Nanobody variants against a bacterial DUF615 domain-containing protein

The site on this bacterial DUF615 domain-containing protein posed a problem of mixed chemistry. Acidic and basic side chains lay close to hydrophobic ones across helices and short loops, so a binder had to cover nonpolar surface without burying charges unpaired. All structures and binding effects here are model predictions, and experiments might show otherwise.

Target sequence: MRDDHGPDDESRQPEELKKSKTMRKKEMLELQKLGERLIDLPASYLKKSGIPGELLEAVLAAKKISTFGARKRQRQYIGAIMREVDPDLIRRTLDEFGQTAMK

Starting nanobody: EVQLVESGGGLVQPGGSLRLSCAASDYTLSNTIFGWYRQAPGKGREFVAAIGSYGTTGYADSVKGRFTISRDNSKNTVYLQMNSLRAEDTAVYYCAAYDVEDLEFQYWGQGTQVTVSS

A model of the two together, with the target as the first chain:
Amino acid sequence: MRDDHGPDDESRQPEELKKSKTMRKKEMLELQKLGERLIDLPASYLKKSGIPGELLEAVLAAKKISTFGARKRQRQYIGAIMREVDPDLIRRTLDEFGQTAMK
Amino acid sequence: EVQLVESGGGLVQPGGSLRLSCAASDYTLSNTIFGWYRQAPGKGREFVAAIGSYGTTGYADSVKGRFTISRDNSKNTVYLQMNSLRAEDTAVYYCAAYDVEDLEFQYWGQGTQVTVSS
């Protein structure tokens, strides 16, 4: 889950904790957005993609939600799951779909 | 029913830019993909770009790096920013909308002409 680009490497005290929390919040928002993109993919593709089962089920459930508030809560739930998922797996899943299915 | 209206086509020199818009009527489809397709004279219709409700995008290899698809859900409008245009980009460009889970129902706009000529 890291890591592609680490946050600041140099701070070590309370300021480091504040910067780390800020970078962590931004990272969590980006992970949520990444996971939400899976909602745009067909269920049949997702089932074959090898993404973790808890994420798969959360994404499939999100596809069926029609009300704004429930959808927002499900998107936040997807974001929480993404904290435990390798984001490079998800990026590859999205990239492979775009290269083969949109033609 | 969904209705799509394209605009923004025109005549442009090679290397130039154009921005296409597609205004969509209200949708009730749960997982709608918007796409741009194009058809040059004497050729079949080909995929250009697509965008999903959550921002997942796809592009044809011939336009990657030059074209950018985006959407503004508050206006029900999809955009295609076309940069570094070439003569081979000349075509009628069509906006399309479909549910990614049920590809039997697709909605198409009327098309807008893009001509790249020196």
């Amino acid at each position: 889950m890291r890591d592609d680009h680490g946050p600041d490497d140099e701070s070590r005290q309370p300021e480091e904790l504040k910067k780390s929390k800020t970078m962590r919040k931004k990272e969590m928002l980006e992970l949520q957005k990444l996971g939400e993109r899976l909602i745009d993919l067909p269920a049949s593709y997702l089932k074959k993609s090898g993404i973790p089962g808890e994420l798969l089920e959360a994404v499939l459930a999100a596809k069926k939600i029609s009300t704004f508030g429930a959808r927002k809560r499900q998107r936040q739930y997807i974001g929480a799951i993404m904290r435990e998922v390798d984001p490079d797996l998800i990026r590859r899943t999205l990239d492979e779909f775009g290269q083969t299915a949109m033609k | 029913e969904v209705q799509l209206v394209e605009s923004g086509g025109g005549l442009v020199q090679p290397g130039g830019s154009l921005r296409l818009s597609c205004a969509a009527s209200d949708y009730t489809l749960s997982n709608t993909i918007f796409g741009w397709y194009r058809q040059a004279p004497g050729k079949g219709r080909e995929f250009v770009a697509a965008i999903g409700s959550y921002g997942t995008t796809g592009y044809a290899d011939s336009v990657k790096g030059r074209f950018t698809i985006s959407r503004d859900n508050s206006k029900n409008t999809v955009y295609l920013q076309m940069n570094s245009l070439r003569a081979e980009d000349t075509a009628v460009y069509y906006c399309a909308a479909y549910d990614v889970e049920d590809l039997e129902f697709q909605y198409w706009g009327q098309g807008t002409q893009v001509t790249v000529s020196s």

Residues are numbered sequentially along each chain, not by an antibody scheme. In the starting model, binder CDR2 gathered around target Asp40, hydrogen bonding to it through the backbone of residues 53 to 56. Binder Glu101 in CDR3 paired with target Lys63, while binder Ile33, Phe47, Ala50 and Tyr98 surrounded target Met102. Every swap below was made in the binder, on the best design so far.

Variant 1. Ser30→Asp + Tyr54→His ranked far worse than the starting design. Ser30 in CDR1 had made no steady target contact, whereas Tyr54 in CDR2 had rested against target Glu36, Ile39, Asp40 and Arg75. The variant had no reliable pose. The smaller, more polar histidine may have covered that patch poorly, though the added aspartate could also have contributed.

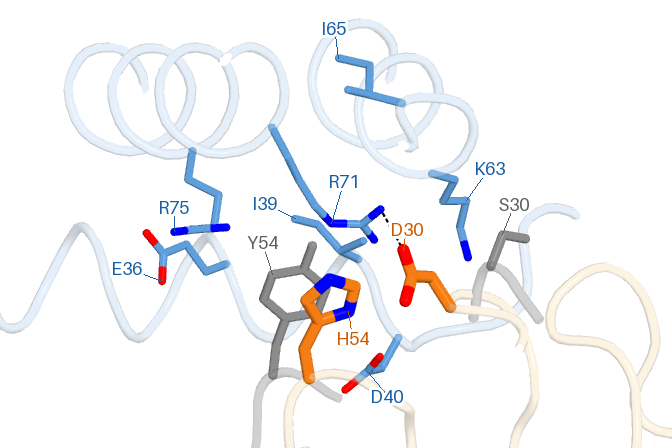
Tyr54→His + Ser30→Asp with target Glu36, Ile39, Asp40 and Arg75; in the close-ups, old side chains are gray, new ones orange and target residues blue. The close-ups each come from a single predicted structure, whose polar contacts are dashed; the description keeps to bonds found in a majority of the models.

Variant 2. Gly52→Tyr + Val100→Thr also underperformed in silico by a wide margin. Gly52 in CDR2 had only grazed target Asp40, and Val100 in CDR3 had lightly touched target Asp40, Leu41 and Pro42. No dependable complex emerged. A ring in place of glycine may have crowded CDR2, but that effect could not be separated from making position 100 more polar.

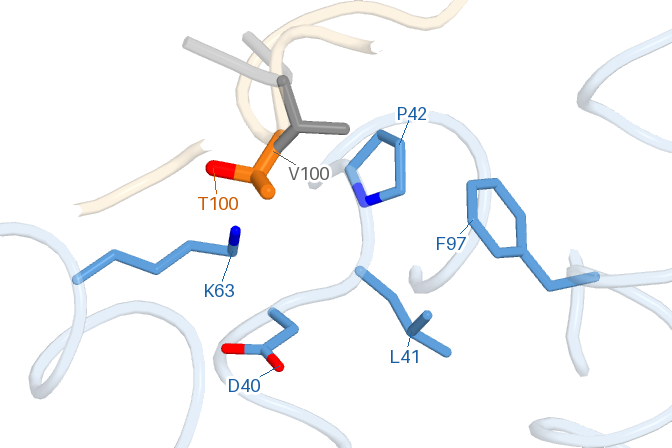
Val100→Thr with target Asp40, Leu41 and Pro42.

Variant 3. Ile33→Val + Tyr54→Trp was expected to be a much weaker binder. Ile33 in CDR1 had lain against target Met102, and Tyr54 against the patch around target Ile39. Both swaps kept the general character of the side chain, yet the model could not place the binder with confidence. A shorter reach at 33 or a bulkier ring at 54 may have spoiled the fit.

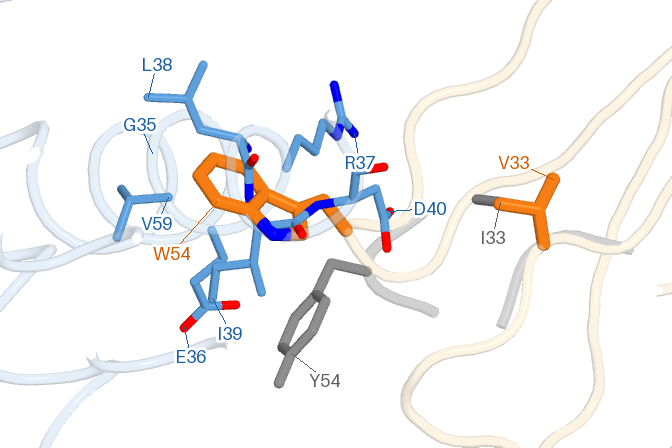
Tyr54→Trp + Ile33→Val laid onto the earlier pose, with target Glu36, Ile39 and Asp40.

Variant 4. Ser53→Arg + Tyr54→Asn ranked far worse. Both CDR2 residues had bonded to target Asp40 through their backbones, and the variant's pose was uncertain. Asparagine offered little to replace the tyrosine's packing. Arginine might in principle have paired with Asp40, but it also brought positive charge toward a region rich in target arginines.

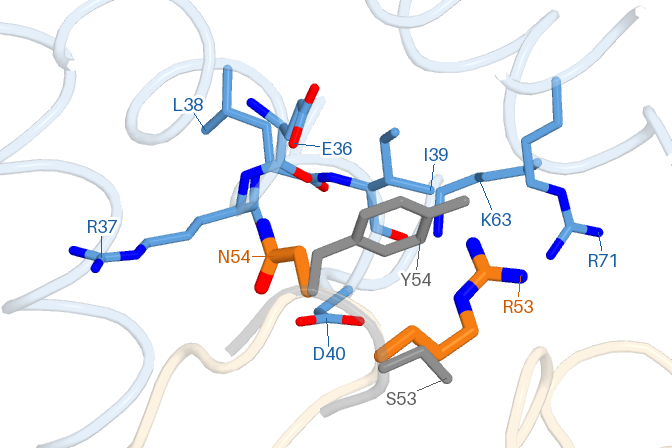
Tyr54→Asn + Ser53→Arg laid onto the earlier pose, with target Arg37, Asp40 and Arg71.

Variant 5. Ser53→Pro + Glu101→Asp underperformed heavily in silico. Ser53 had made a backbone hydrogen bond to target Asp40. Glu101 had touched target Pro42, bonded to the Ala43 backbone and formed a salt bridge with Lys63. No trustworthy pose remained. Proline has no backbone NH to donate and aspartate has less reach than glutamate, so either swap could have been responsible.

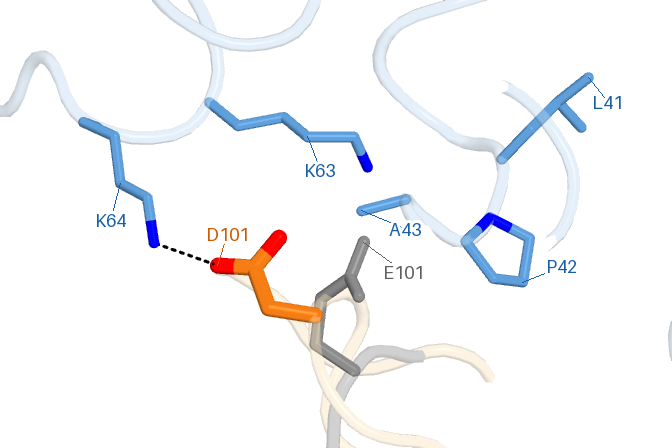
Glu101→Asp with target Pro42, Ala43 and Lys63.

Variant 6. Thr56→Tyr + Glu101→Trp ranked better and became the best design so far. In CDR2, Thr56 had engaged target Arg37 and Asp40. Tyr56 kept the backbone bond to Asp40, reached target Leu41, Leu94 and Phe97, and hydrogen bonded to the Gly98 backbone. In CDR3, Trp101 gave up the salt bridge and lay against target Ala43, Leu60, Lys63 and Lys64, whose lysine stems offer nonpolar surface. Binder Val100 gained a backbone bond to Lys63 and binder Ile33 met Asp40, while Tyr54 lost touch with target Glu36. Broader hydrophobic burial plausibly outweighed the lost polar contacts, though neither swap could be credited alone.

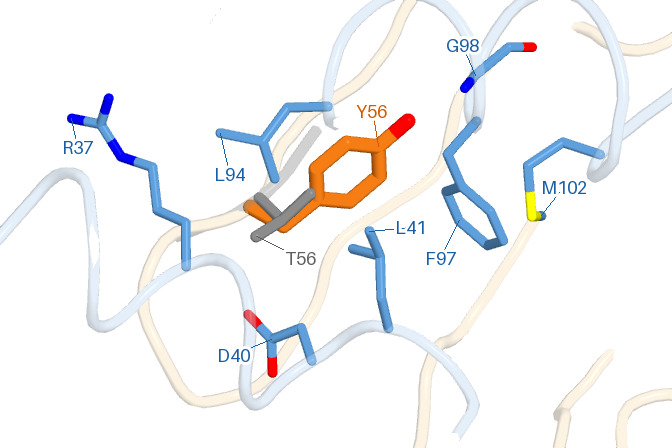
Thr56→Tyr with target Asp40, Leu41, Leu94, Phe97 and Gly98.

Variant 7. Tyr56→Phe + Leu103→Ser ranked about level with variant 6 and was not kept. Phe56 still covered target Leu41 and Phe97, but lost the Leu94 contact and the hydrogen bond to Gly98. In CDR3, Leu103 had packed against target Pro42, which serine only brushed. Elsewhere, binder Ala50 replaced binder Tyr37 against target Met102, and Val100 lost its bond to Lys63. The tie suggested that the ring at 56 mattered more than its hydroxyl.

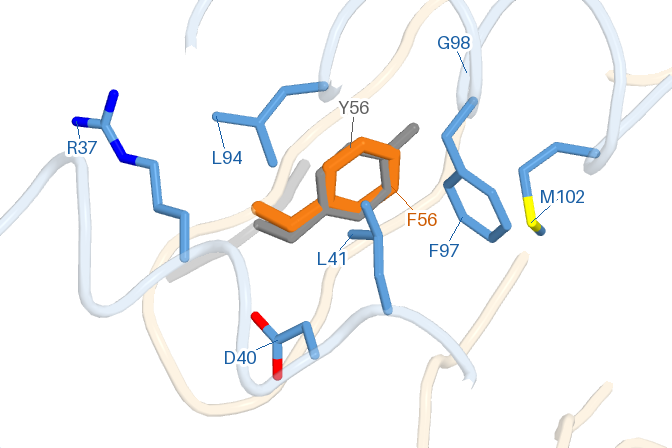
Tyr56→Phe with target Leu41, Leu94, Phe97 and Gly98.

Variant 8. Tyr54→Ile + Tyr98→Leu was expected to be a far weaker binder than variant 6. Tyr54 had been covering target Ile39, Asp40 and Arg71, and binder Tyr98 in CDR3 had leaned on target Met102. With both rings replaced by branched aliphatic groups, no convincing pose was found. Hydrophobicity alone was apparently insufficient at one or both positions.

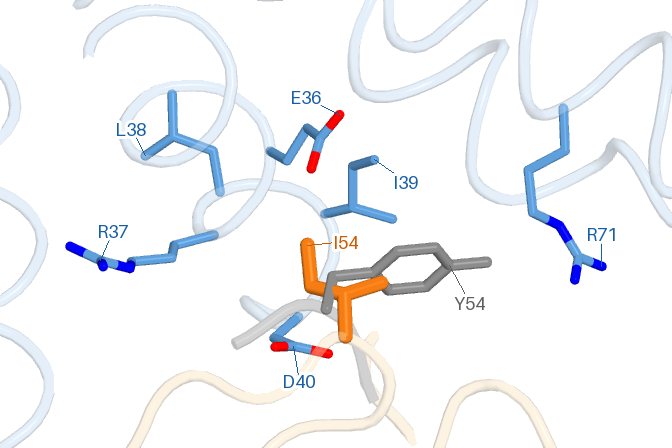
Tyr54→Ile laid onto the earlier pose, with target Ile39, Asp40 and Arg71.

Variant 9. Ile33→Ala + Tyr56→Ser ranked far worse. Ile33 had contacted target Asp40 and Phe97, beside the hydrophobic patch occupied by Tyr56. The variant had no reliable placement. Shrinking both side chains probably left Phe97 and its neighbors poorly covered.

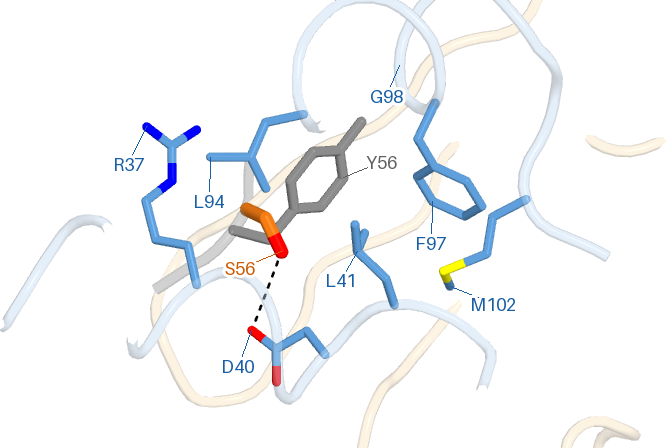
Tyr56→Ser with target Leu41, Leu94 and Phe97.

Variant 10. Tyr54→Lys underperformed sharply in silico. This single swap removed the ring from target Ile39, Asp40 and Arg71, and confidence in the pose went with it. Besides losing that packing, lysine may have been repelled by target Arg71 and Arg75, despite the acidic residues nearby.

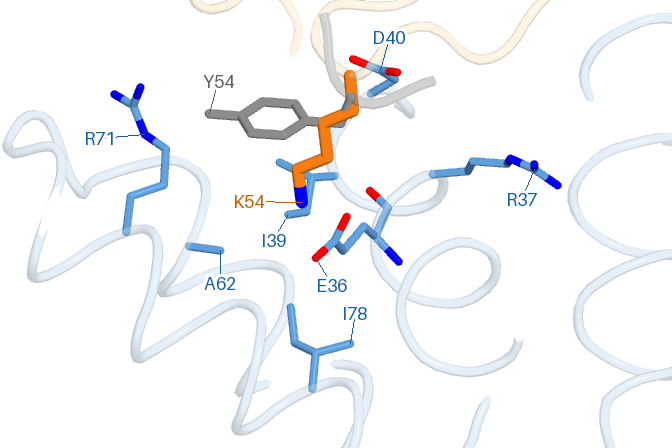
Tyr54→Lys laid onto the earlier pose, with target Ile39, Asp40 and Arg71.

Variant 11. Tyr56→Asn was expected to be a much weaker binder. Tyr56 had spanned target Leu41, Leu94 and Phe97, and with asparagine the model settled on no clear pose. A short amide is a poor partner for such a nonpolar patch. The starting design had managed with threonine, so the need for a large side chain may have depended on the arrangement adopted in variant 6.

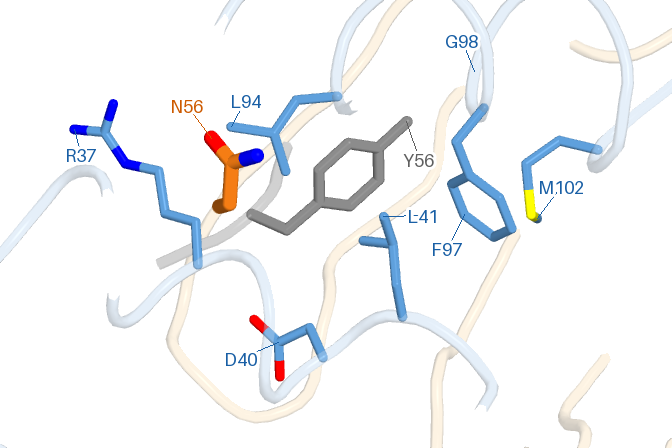
Tyr56→Asn laid onto the earlier pose, with target Leu41, Leu94 and Phe97.

Variant 12. Tyr56→Trp outperformed variant 6 in silico and became the best design so far. Tryptophan retained the contacts with target Asp40, Leu41, Leu94 and Phe97 and added packing against Gly98, while the side-chain hydrogen bond moved from the Gly98 backbone to that of Leu94. The gain came even though Ile33 lost contact with Asp40 and Val100 lost its bond to Lys63. As this was the only swap, the credit belonged to the indole, which probably filled the patch more completely.

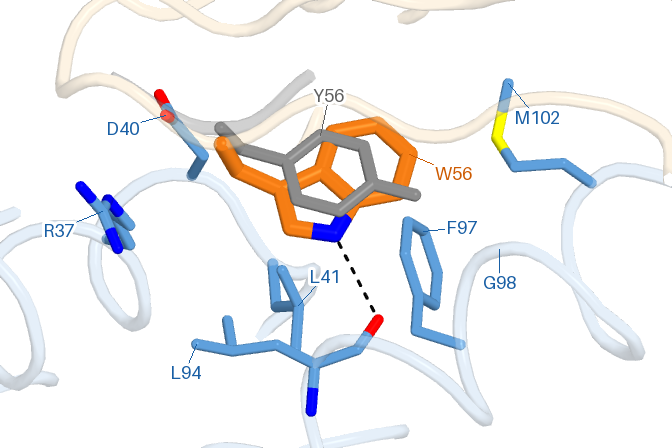
Tyr56→Trp with target Leu41, Leu94, Phe97 and Gly98.

Variant 13. Ala50→Lys + Tyr59→Leu ranked far below variant 12. These CDR2 residues had been at the edge of contact, Ala50 with target Met102 and Tyr59 with target Gln99. The variant lacked a credible pose, which the loss of such light contacts did not explain. A long, charged side chain may have fitted badly near Met102, or the swaps may have disturbed the nanobody's own packing.

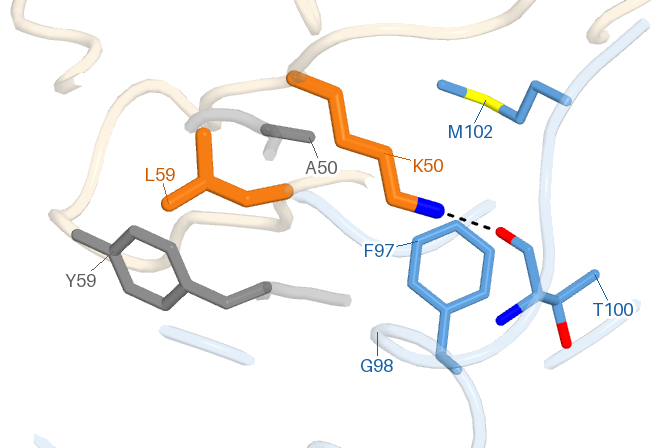
Ala50→Lys + Tyr59→Leu with target Phe97, Gly98 and Met102.

Variant 14. Trp56→Phe + Leu103→Thr ranked worse. Phenylalanine stayed on target Leu41, Leu94 and Phe97, but lost the packing against Gly98 and the hydrogen bond to Leu94. Thr103 only skimmed target Pro42 and Ser44. New contacts from binder Ile33 to Asp40 and binder Ala50 to Met102 did not compensate. Since a similar pair of swaps had merely tied with the Tyr56 design, losing the indole was the likelier cause.

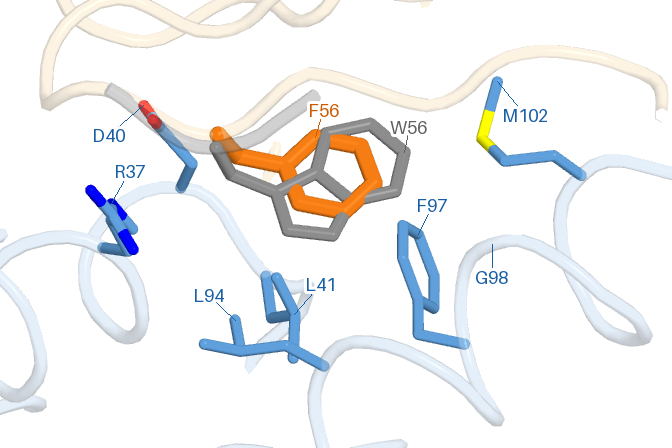
Trp56→Phe with target Leu41, Leu94, Phe97 and Gly98.

Variant 15. Gly55→Asn + Tyr98→Ile ranked about the same as variant 12 and was not carried forward. Asn55 in CDR2 preserved the backbone bond to target Asp40, and Ile98 took over the contact with target Met102, although Tyr54 slipped away from Arg71. Position 55 could thus accept a side chain, and position 98 did not require a ring. In hindsight, this pointed to position 54 as the likelier problem in variant 8.

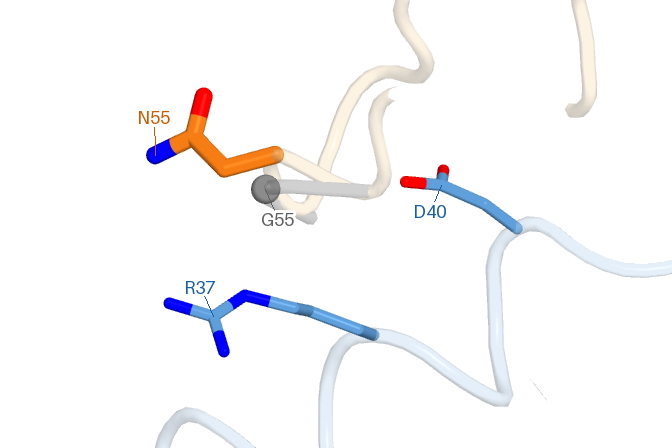
Gly55→Asn with target Arg37 and Asp40.

Variant 16. Gly52→Ile + Tyr54→Gly was expected to be a far weaker binder. Gly52 had sat just within reach of target Asp40. Tyr54 had packed against target Ile39, Asp40, Arg71 and Arg75 and hydrogen bonded to Arg71. The resulting pose was unreliable. Added bulk at 52 may have crowded the loop, while glycine at 54 left nothing to cover the arginine-lined patch.

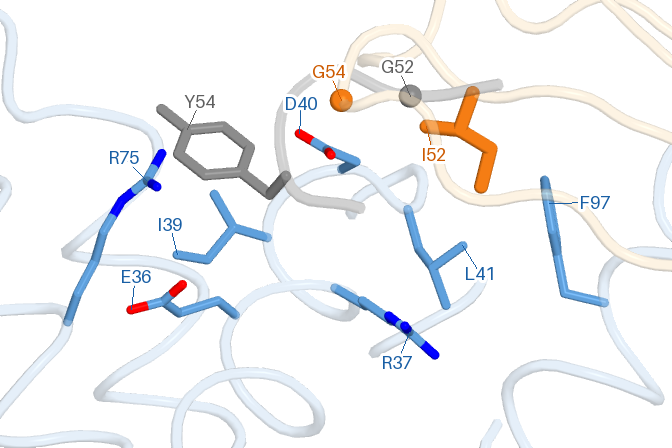
Tyr54→Gly + Gly52→Ile with target Ile39, Asp40 and Arg75.

Variant 17. Leu103→Phe performed about the same in silico, so leucine was retained. The ring kept the contact with target Pro42 and extended to target Phe97 and Met102. The added contacts did not explain the flat result, and showed that touching more of the target need not improve a design.

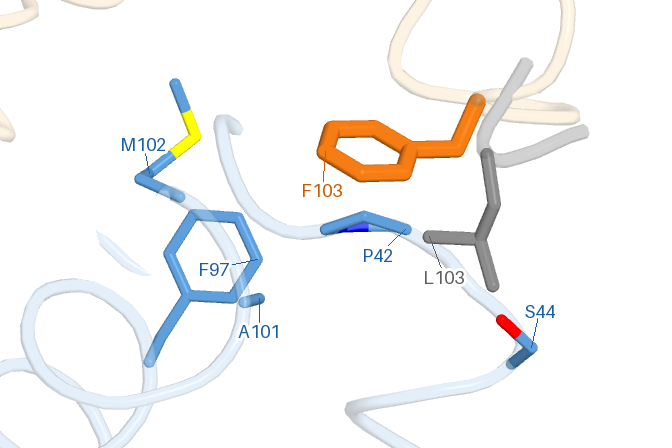
Leu103→Phe with target Pro42, Phe97 and Met102.

Variant 18. Tyr54→Glu + Gly55→Tyr outperformed variant 12 in silico, and both swaps were kept. Glu54 formed a salt bridge with target Arg71. Tyr55 lay across target Glu36, Arg37, Ile39, Asp40 and Arg75, much of the surface that Tyr54 had originally covered, and both residues kept their backbone bonds to Asp40. Binder Ile33 gained contacts with target Asp40, Leu41 and Pro42. Trp56 lost its bond to Leu94, and the framework lost Tyr37's hydrogen bond and Phe47's packing with target Met102. Moving the tyrosine along by one residue seemingly freed position 54 for a complementary charge, whereas earlier replacements had supplied no neighboring ring. Neither swap was tested alone.

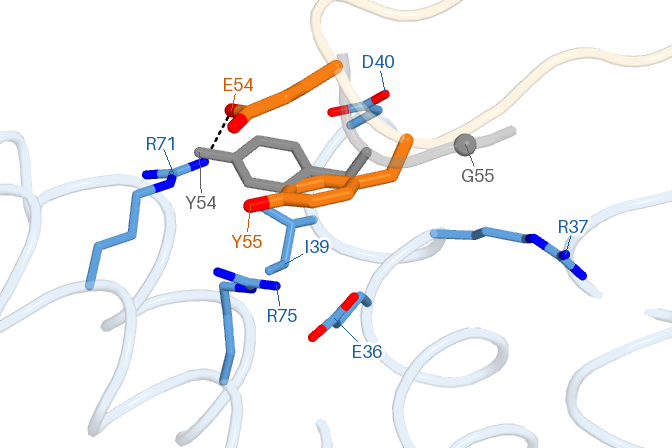
Gly55→Tyr + Tyr54→Glu with target Glu36, Ile39, Asp40, Arg71 and Arg75.

Variant 18 was the best design overall. It carried Tyr54→Glu + Gly55→Tyr + Thr56→Trp + Glu101→Trp, ranked far better than the starting nanobody and had a confidently predicted interface.

Final sequence: EVQLVESGGGLVQPGGSLRLSCAASDYTLSNTIFGWYRQAPGKGREFVAAIGSEYWTGYADSVKGRFTISRDNSKNTVYLQMNSLRAEDTAVYYCAAYDVWDLEFQYWGQGTQVTVSS

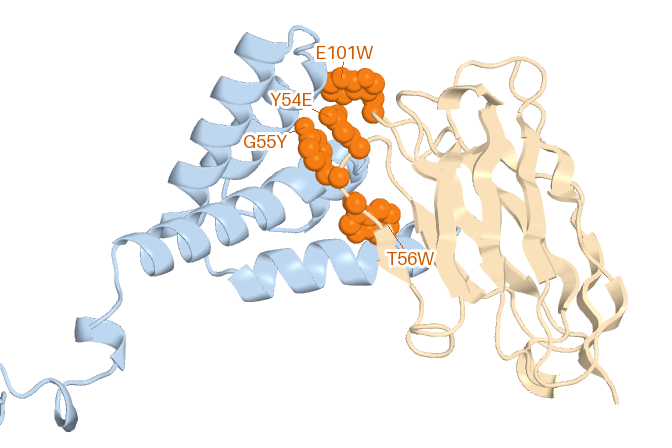
The whole final complex, with the target in pale blue, the binder in pale orange and side chains that differ from the start as orange spheres.

The predictions favored a binder whose CDR2 backbone, from 53 to 56, hydrogen bonded to target Asp40, with an aromatic ring on either side. One was best supplied by tryptophan at 56, against target Leu41, Leu94 and Phe97. The other was a tyrosine over target Ile39 and Arg75, at 54 or, better, at 55 with Glu54 paired to target Arg71. In CDR3, the favored designs placed Trp101 against target Ala43, Lys63 and Lys64. Binder Ile33 supported the center near target Pro42 and Phe97, and framework residues Tyr37, Arg45, Phe47 and Trp108 met the target stretch from Gly98 to Met102. Binder positions 98 and 103 appeared more forgiving.

The predictions argued against lysine at 54, removing the tyrosine there without a ring at 55, and small polar residues at 56 once Trp101 was present. Bulk at 52, proline or arginine at 53, lysine at 50 and a smaller residue at 33 also warranted caution, although each was seen only alongside another swap.